# Binding an SCP2 domain with a nanobody

Target, an SCP2 domain-containing protein from Hyphomicrobiales: MTPSPDATDDAVTRAFAGLPALLDEAPRLVARGRLLDCDCLIGPMARPFHAAIRAGRIVELAPSPVLMRSWRFSYRATPQAWSAYWQAEPKPGWHDLLALTKRGEAVLEGDLHPFMAHLQYFKDLLALPRQHFAAAVS

Starting nanobody: EVQLVESGGGLVQPGGSLRLSCAASGGDVTFDLVGWFRQAPGKEREFVAAIIPDLGLTAYADSVKGRFTISADNSKNTAYLQMNSLKPEDTAVYYCAKWNSTTGFDWGQGTLVTVSS

Computed backbone of the complex, before any changes:
């Protein structure tokens, strides 16, 4: 059973909205980002969130529209790509942030220094919804 | 199992130039993301530059912007760091880092760059 595109978009948006709470429960991941201070856009392609990251914690997560907020980089992907990335065992090509970009399912833009320097942190951060996403849609 | 071998380090006067190379062999030699980090004596390792060759996207630490240029040649499985207008503060061991989607960064053994009068 394949949800409609709007239902998938809504589920992905809800998963991103819960991201700060998931991160608060992941102290090892927070510690990995201890040297990271960064404002960025992350989320669904059309409705990204503005995340303020300080010492590896999301101290503010603002939903779209993100007016008058500066950011260093943006990683946005289609809701279908996020759904695939959050499967318990993602298929090859859907399992990695750079693979999603290579497929044309994600767009990476801006000042990429924090993203590239902390790539393992962002891979793990953006994978956090995997724990609950499949249960939420079933 | 990929092996990264850095080369091109050496002694150079301030204002000089060096070109570092990082050759990948064995294992998966495809550069999805490749970069350079450096570590000066008594300091933490710091990011210098990285490139995503398929997309032509680069990033640089503020301290090297305008002086360093990263590039990659996929036909030779080699990444390069062109370092111009070198300063004594650039003295460090320079490490190549290749992103592996499963295990994270793979690292080379490093090449020493010394900038001194």
């Amino acid at each position: 059973m394949t949800p409609s595109p709007d239902a998938t978009d809504d589920a992905v948006t809800r998963a991103f909205a819960g991201l700060p709470a998931l991160l608060d429960e992941a102290p090892r991941l927070v510690a990995r980002g201890r040297l990271l201070d960064c404002d960025c856009l992350i989320g669904p392609m059309a409705r990204p969130f503005h995340a303020a990251i300080r010492a590896g914690r999301i101290v503010e997560l603002a939903p779209s529209p993100v007016l008058m907020r500066s950011w260093r980089f943006s990683y946005r992907a289609t809701p279908q790509a996020w759904s695939a990335y959050w499967q318990a065992e993602p298929k090859p090509g859907w399992h990695d942030l750079l693979a999603l970009t290579k497929r044309g399912e994600a767009v990476l833009e801006g000042d990429l220094h924090p993203f590239m320097a902390h790539l393992q942190y962002f891979k793990d951060l953006l994978a956090l919804p995997r724990q609950h996403f499949a249960a939420a849609v079933s | 199992e990929v092996q990264l071998v850095e080369s091109g380090g050496g002694l150079v006067q301030p204002g000089g130039s060096l070109r570092l190379s990082c050759a990948a062999s064995g294992g998966d030699v495809t550069f999805d993301l490749v970069g350079w980090f450096r570590q000066a004596p008594g300091k933490e390792r710091e990011f210098v530059a990285a490139i995503i060759p398929d997309l032509g996207l680069t990033a640089y630490a503020d301290s090297v912007k305008g002086r360093f240029t990263i590039s990659a040649d996929n036909s030779k499985n080699t990444a390069y760091l062109q370092m111009n207008s070198l300063k004594p503060e650039d003295t460090a061991v320079y490490y190549c880092a290749k992103w592996n989607s499963t295990t994270g960064f793979d690292w080379g053994q490093g090449t020493l760059v010394t900038v001194s009068s």

The site was mostly helical, with a hydrophobic patch (target L98, L112, M116 and L119) bordered by polar residues (target H95, D96, K102 and K123). Nanobody numbering is sequential along the chain. All structures and outcomes here were computed, not measured, and real binding may differ.

## Round 1: D32I + A59E

Binder D32 in CDR1 formed a salt bridge with target K102, and A59 in CDR2 lay against target L112 and H113. With D32I + A59E, predicted affinity fell sharply. No reliable pose emerged. Losing the ion pair or placing a charge beside leucine could have been responsible.

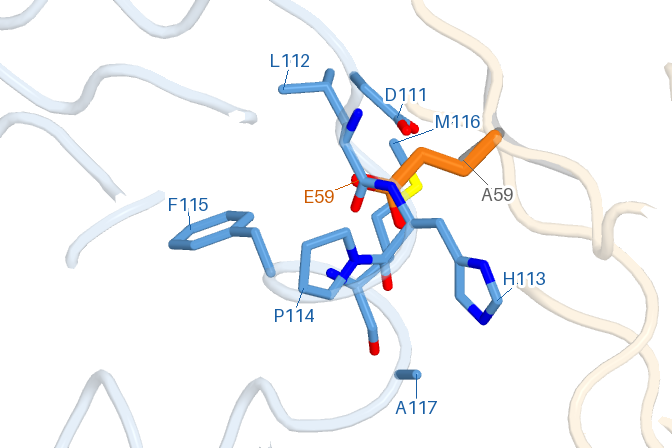
A59E laid onto the earlier pose near target L112, H113 and M116, with the old side chain gray, the new one orange and the target blue. Each close-up shows one of several predicted models, with close polar atoms joined by dashes; the text follows the consensus of the predictions, so the two can differ.

## Round 2: L33F

Binder L33 in CDR1 touched target L98 and M116. For L33F, the prediction was much weaker binding. The ring kept both contacts and reached target L119, but binder S101 lost a backbone hydrogen bond to target K123. Extra bulk may have shifted the fit in this background.

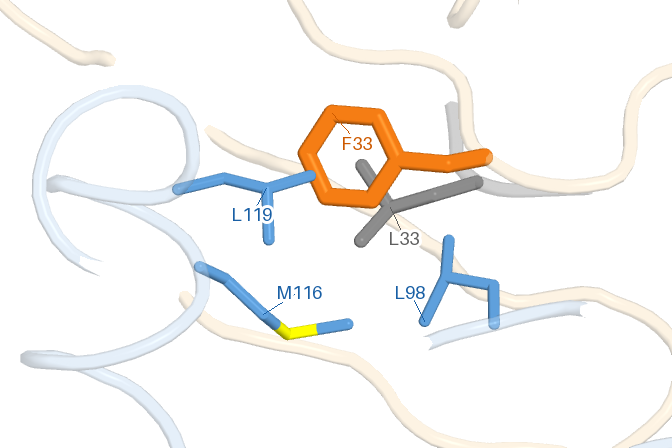
L33F with target L98, M116 and L119.

## Round 3: L33I + S101N

Binder L33 sat on the hydrophobic patch, while S101 in CDR3 hydrogen-bonded to target H95 and K123 and touched D96. Introduced together, L33I + S101N severely compromised modelled affinity. The placement was too uncertain to implicate either swap.

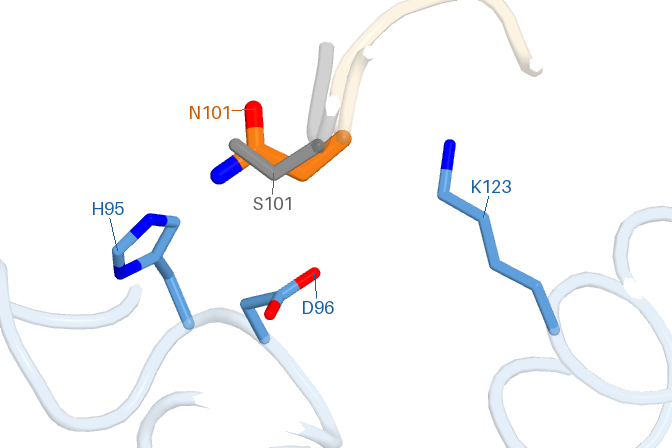
S101N with target H95, D96 and K123.

## Round 4: I52H + S101A

Binder I52 in CDR2 rested on target M116, and S101 bonded to the site's polar rim. With I52H + S101A, expected affinity dropped steeply. No dependable pose was found, though a polar imidazole may suit methionine less well than isoleucine does.

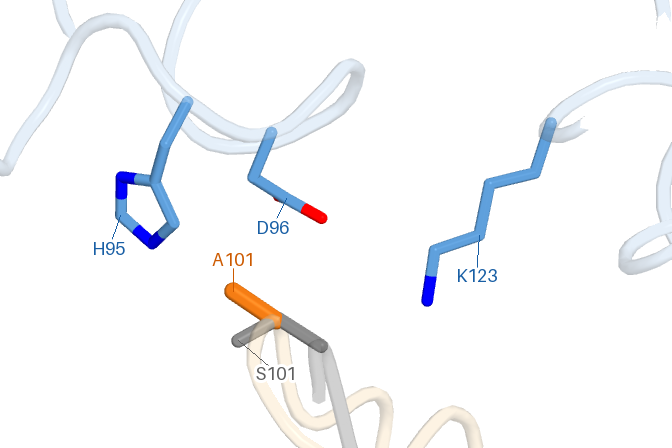
S101A with target H95, D96 and K123.

## Round 5: L57F

Binder L57 in CDR2 leaned on target L112. The computed verdict on L57F was far worse. The model could not settle on a complex; perhaps the rigid ring fitted poorly where a flexible chain had lain.

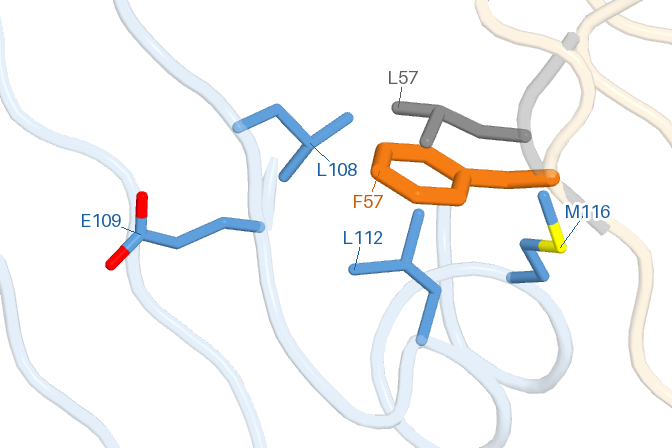
L57F with target L108, L112 and M116.

## Round 6: L55I

Binder L55 in CDR2 contacted target T101. Once introduced, L55I greatly reduced predicted affinity. There was no trustworthy pose to explain why, although branching nearer the backbone may have strained the loop.

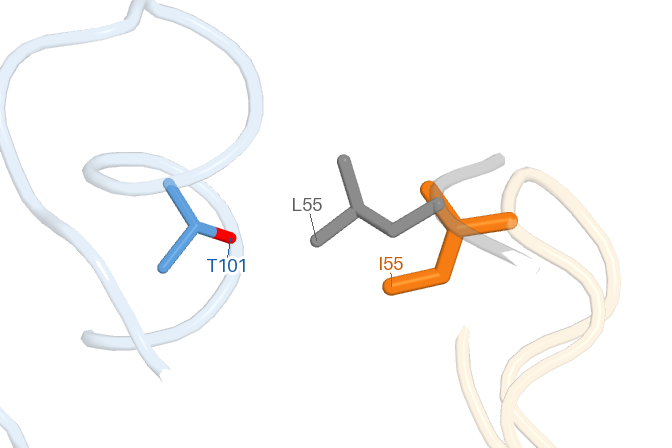
L55I with target T101.

## Round 7: S101G

Binder S101 engaged target H95, D96 and K123. With S101G, modelled affinity fell heavily. The binding geometry became uncertain, suggesting that the starting design depended on serine's hydroxyl or its restraint of the loop.

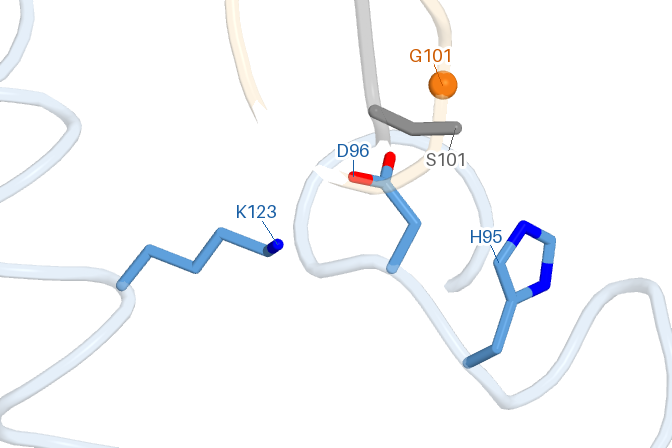
S101G with target H95, D96 and K123.

## Round 8: I52A + S101I

Binder I52 covered target M116, and S101 bonded to target H95. For I52A + S101I, the prediction was far poorer binding. No credible complex formed. Reduced hydrophobic cover and a greasy group at the polar rim were both plausible causes.

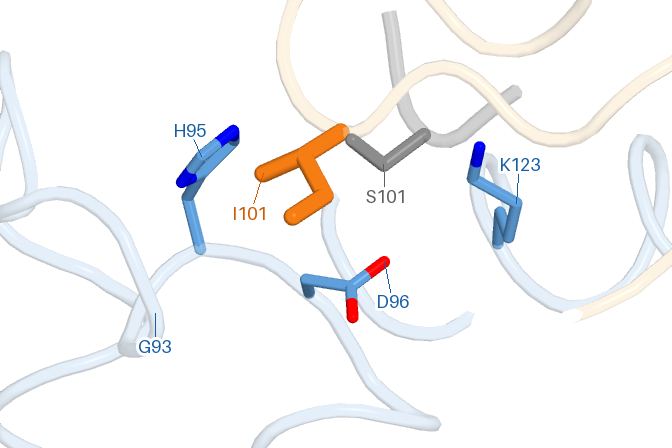
S101I with target H95, D96 and K123.

## Round 9: D54N + S101Y

Binder D54 in CDR2 paired with target K102, and S101 sat against target D96. Together, D54N + S101Y badly compromised expected affinity. The pose was unresolved, so tyrosine's bulk could not be separated from the change at 54. The starting nanobody remained the best design so far.

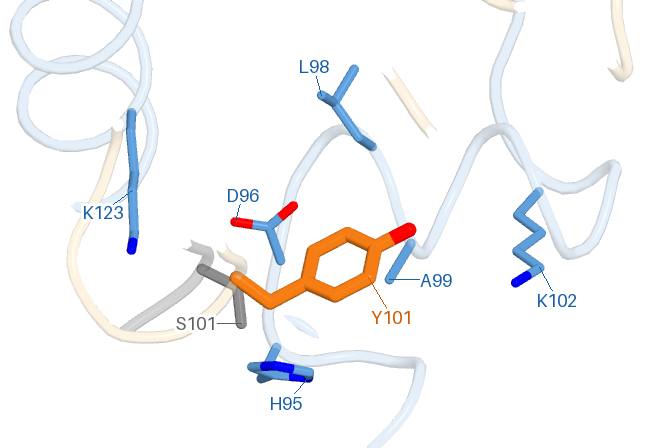
S101Y with target H95, D96, K102 and K123.

## Round 10: L33F + L57R

Binder L33 touched target L98 and M116, and L57 touched target L112. With L33F + L57R, predicted affinity rose, and both swaps were carried forward.

Binder F33 again added target L119. R57 kept the contact with target L112 and hydrogen-bonded to the backbone of target G110, while binder F47 lost target M116 and A59 lost target L112. Arginine was the only difference from round 2, so its long chain and polar tip probably anchored a fit that accommodated the ring.

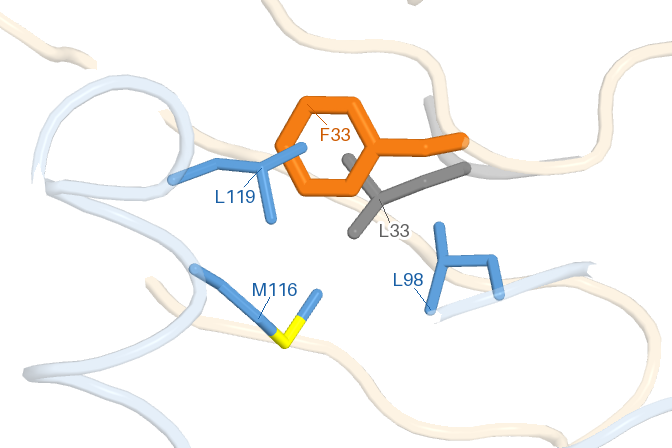
L33F with target L98, M116 and L119.

## Round 11: I51V + F105S

Binder I51 in CDR2 grazed target M116, and F105 in CDR3 packed against target L119. The computed verdict on I51V + F105S was worse. Binder V51 still grazed target M116, but S105 only brushed target Q120. Uncovering target L119 was the likelier cost, despite new packing between binder S101 and target H95.

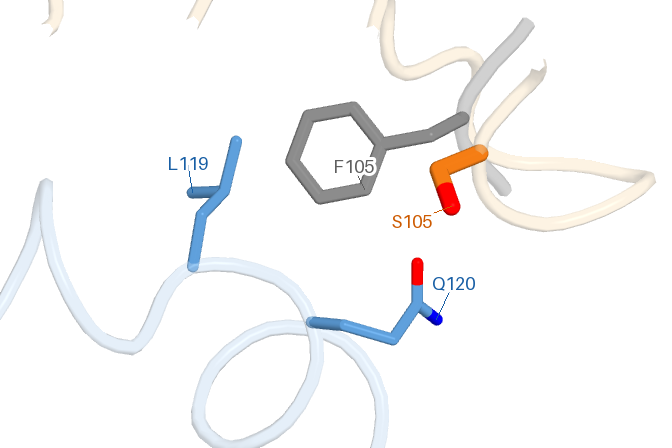
F105S with target L119 and Q120.

## Round 12: F33N + A50V

Binder F33 spanned target L98, M116 and L119, and A50 in CDR2 sat against target M116. Introduced together, F33N + A50V cut modelled affinity drastically. No convincing pose remained. An amide may have suited the hydrophobic patch poorly, or valine may have crowded it.

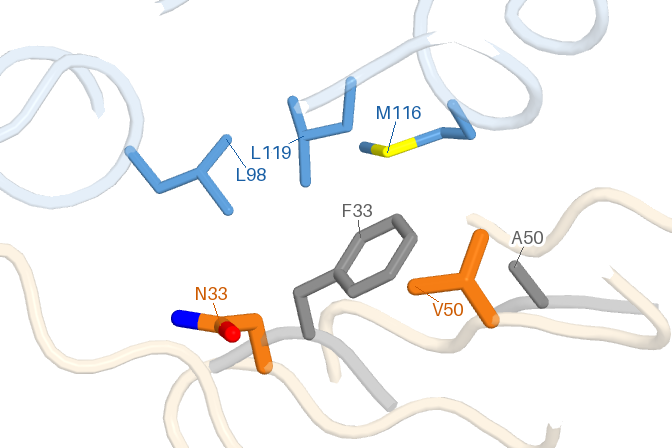
F33N + A50V with target L98, M116 and L119.

## Round 13: F33I + S101T

Binder F33 covered the patch, while S101 bonded to target H95 and touched D96. With F33I + S101T, expected affinity fell a long way. Binder I33 held target L98 and L119 but missed M116. The new threonine still touched target D96 but lost the bond to H95. Either loss could have mattered.

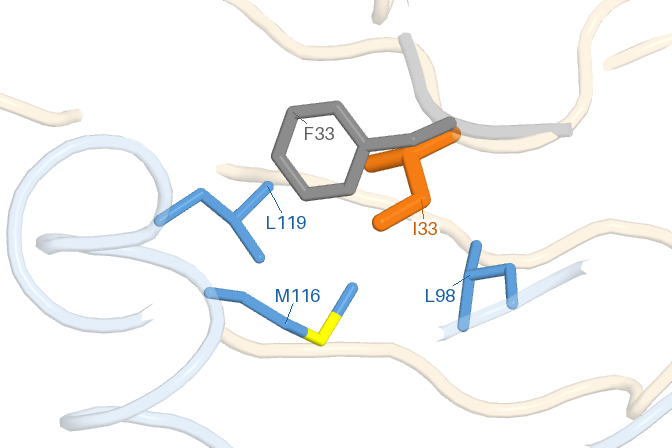
F33I with target L98, M116 and L119.

## Round 14: S101G + F105Y

Binder S101 hydrogen-bonded to target H95, and F105 lay on target L119. For S101G + F105Y, the prediction was stronger binding, and this became the best design so far.

Binder G101 made a backbone hydrogen bond to target H95, Y105 stayed on target L119, and binder T103 gained a backbone bond to target Q120. CDR3 may have settled differently. Glycine alone had fared badly in the starting design, so its value apparently depended on context, and neither swap could take sole credit.

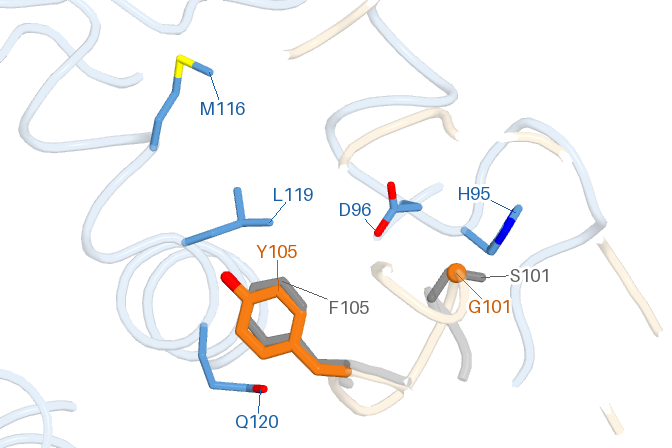
S101G + F105Y with target H95, D96, L119 and Q120.

## Round 15: A50Q + L55G

Binder A50 adjoined target M116, and L55 now only skimmed target L108. In combination, A50Q + L55G severely compromised predicted affinity. The complex could not be placed reliably. Glutamine may have lacked room, or glycine may have loosened CDR2.

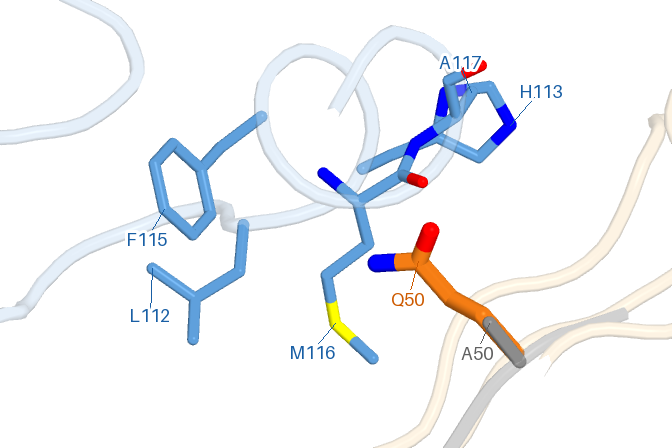
A50Q laid onto the earlier pose near target L112, H113 and M116.

## Round 16: F33L

Binder F33 bridged target L98, M116 and L119. With F33L, computed affinity plunged. Leucine missed target M116, and backbone bonds from binder Y60 to target H113 and binder T103 to target Q120 disappeared. Gains elsewhere, including a backbone bond from binder T102 to target K123, did not compensate. The ring, harmful in round 2, now seemed to hold the fit together.

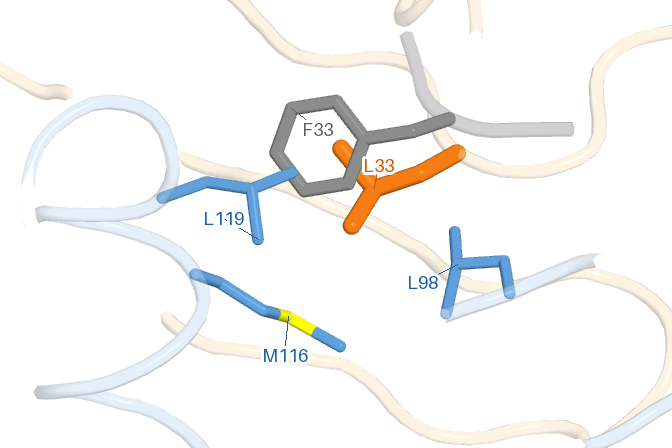
F33L with target L98, M116 and L119.

## Round 17: D54H

Binder D54 formed a salt bridge with target K102. For D54H, the prediction was better binding, and the swap was kept. Histidine hydrogen-bonded to target T101 and packed against K102, while binder L55 settled onto target L108. These contacts probably outweighed the lost ion pair, especially as binder D32 still paired with that lysine.

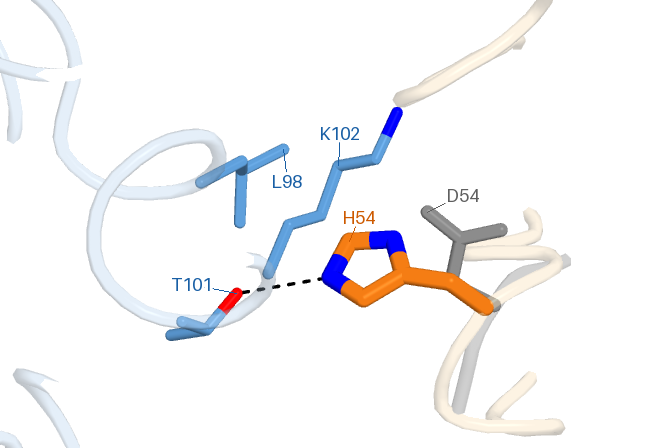
D54H with target L98, T101 and K102.

## What the target wants

The best design overall carried L33F + D54H + L57R + S101G + F105Y. It had a confidently modelled interface and was predicted to bind far better than the start.

Final nanobody: EVQLVESGGGLVQPGGSLRLSCAASGGDVTFDFVGWFRQAPGKEREFVAAIIPHLGRTAYADSVKGRFTISADNSKNTAYLQMNSLKPEDTAVYYCAKWNGTTGYDWGQGTLVTVSS

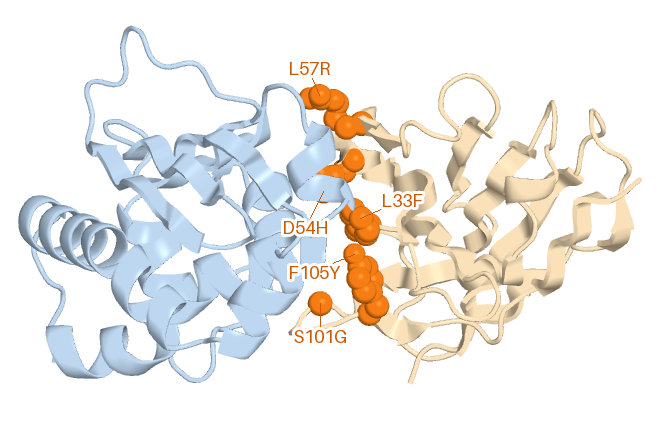
The final complex, with the target pale blue, the binder pale orange and side chains changed from the start as orange spheres.

The predictions favored hydrophobic cover over target L98, M116 and L119: phenylalanine at binder 33, accompanied by arginine at 57, and an aromatic ring at 105. Binder F47, I52 and A59 also packed on target M116. Binder W99, never swapped, touched target L119, Q120 and K123 and bonded to D96.

Around the rim, they favored hydrogen bonds from binder R57 to the target G110 backbone and binder H54 to target T101. Binder G101, alongside Y105, made a backbone bond to target H95. Salt bridges joined binder D32 to target K102 and binder E44 to target R34.

The predictions disfavored phenylalanine at binder 57, isoleucine at 55, and shrinking 33 once R57 was present. Designs that enlarged 50, 59 or 101, replaced I52 or removed the ring at 105 also fared poorly, though always with a second swap. Above all, they favored testing combinations, since F33 and G101 each lost alone yet belonged to the best design.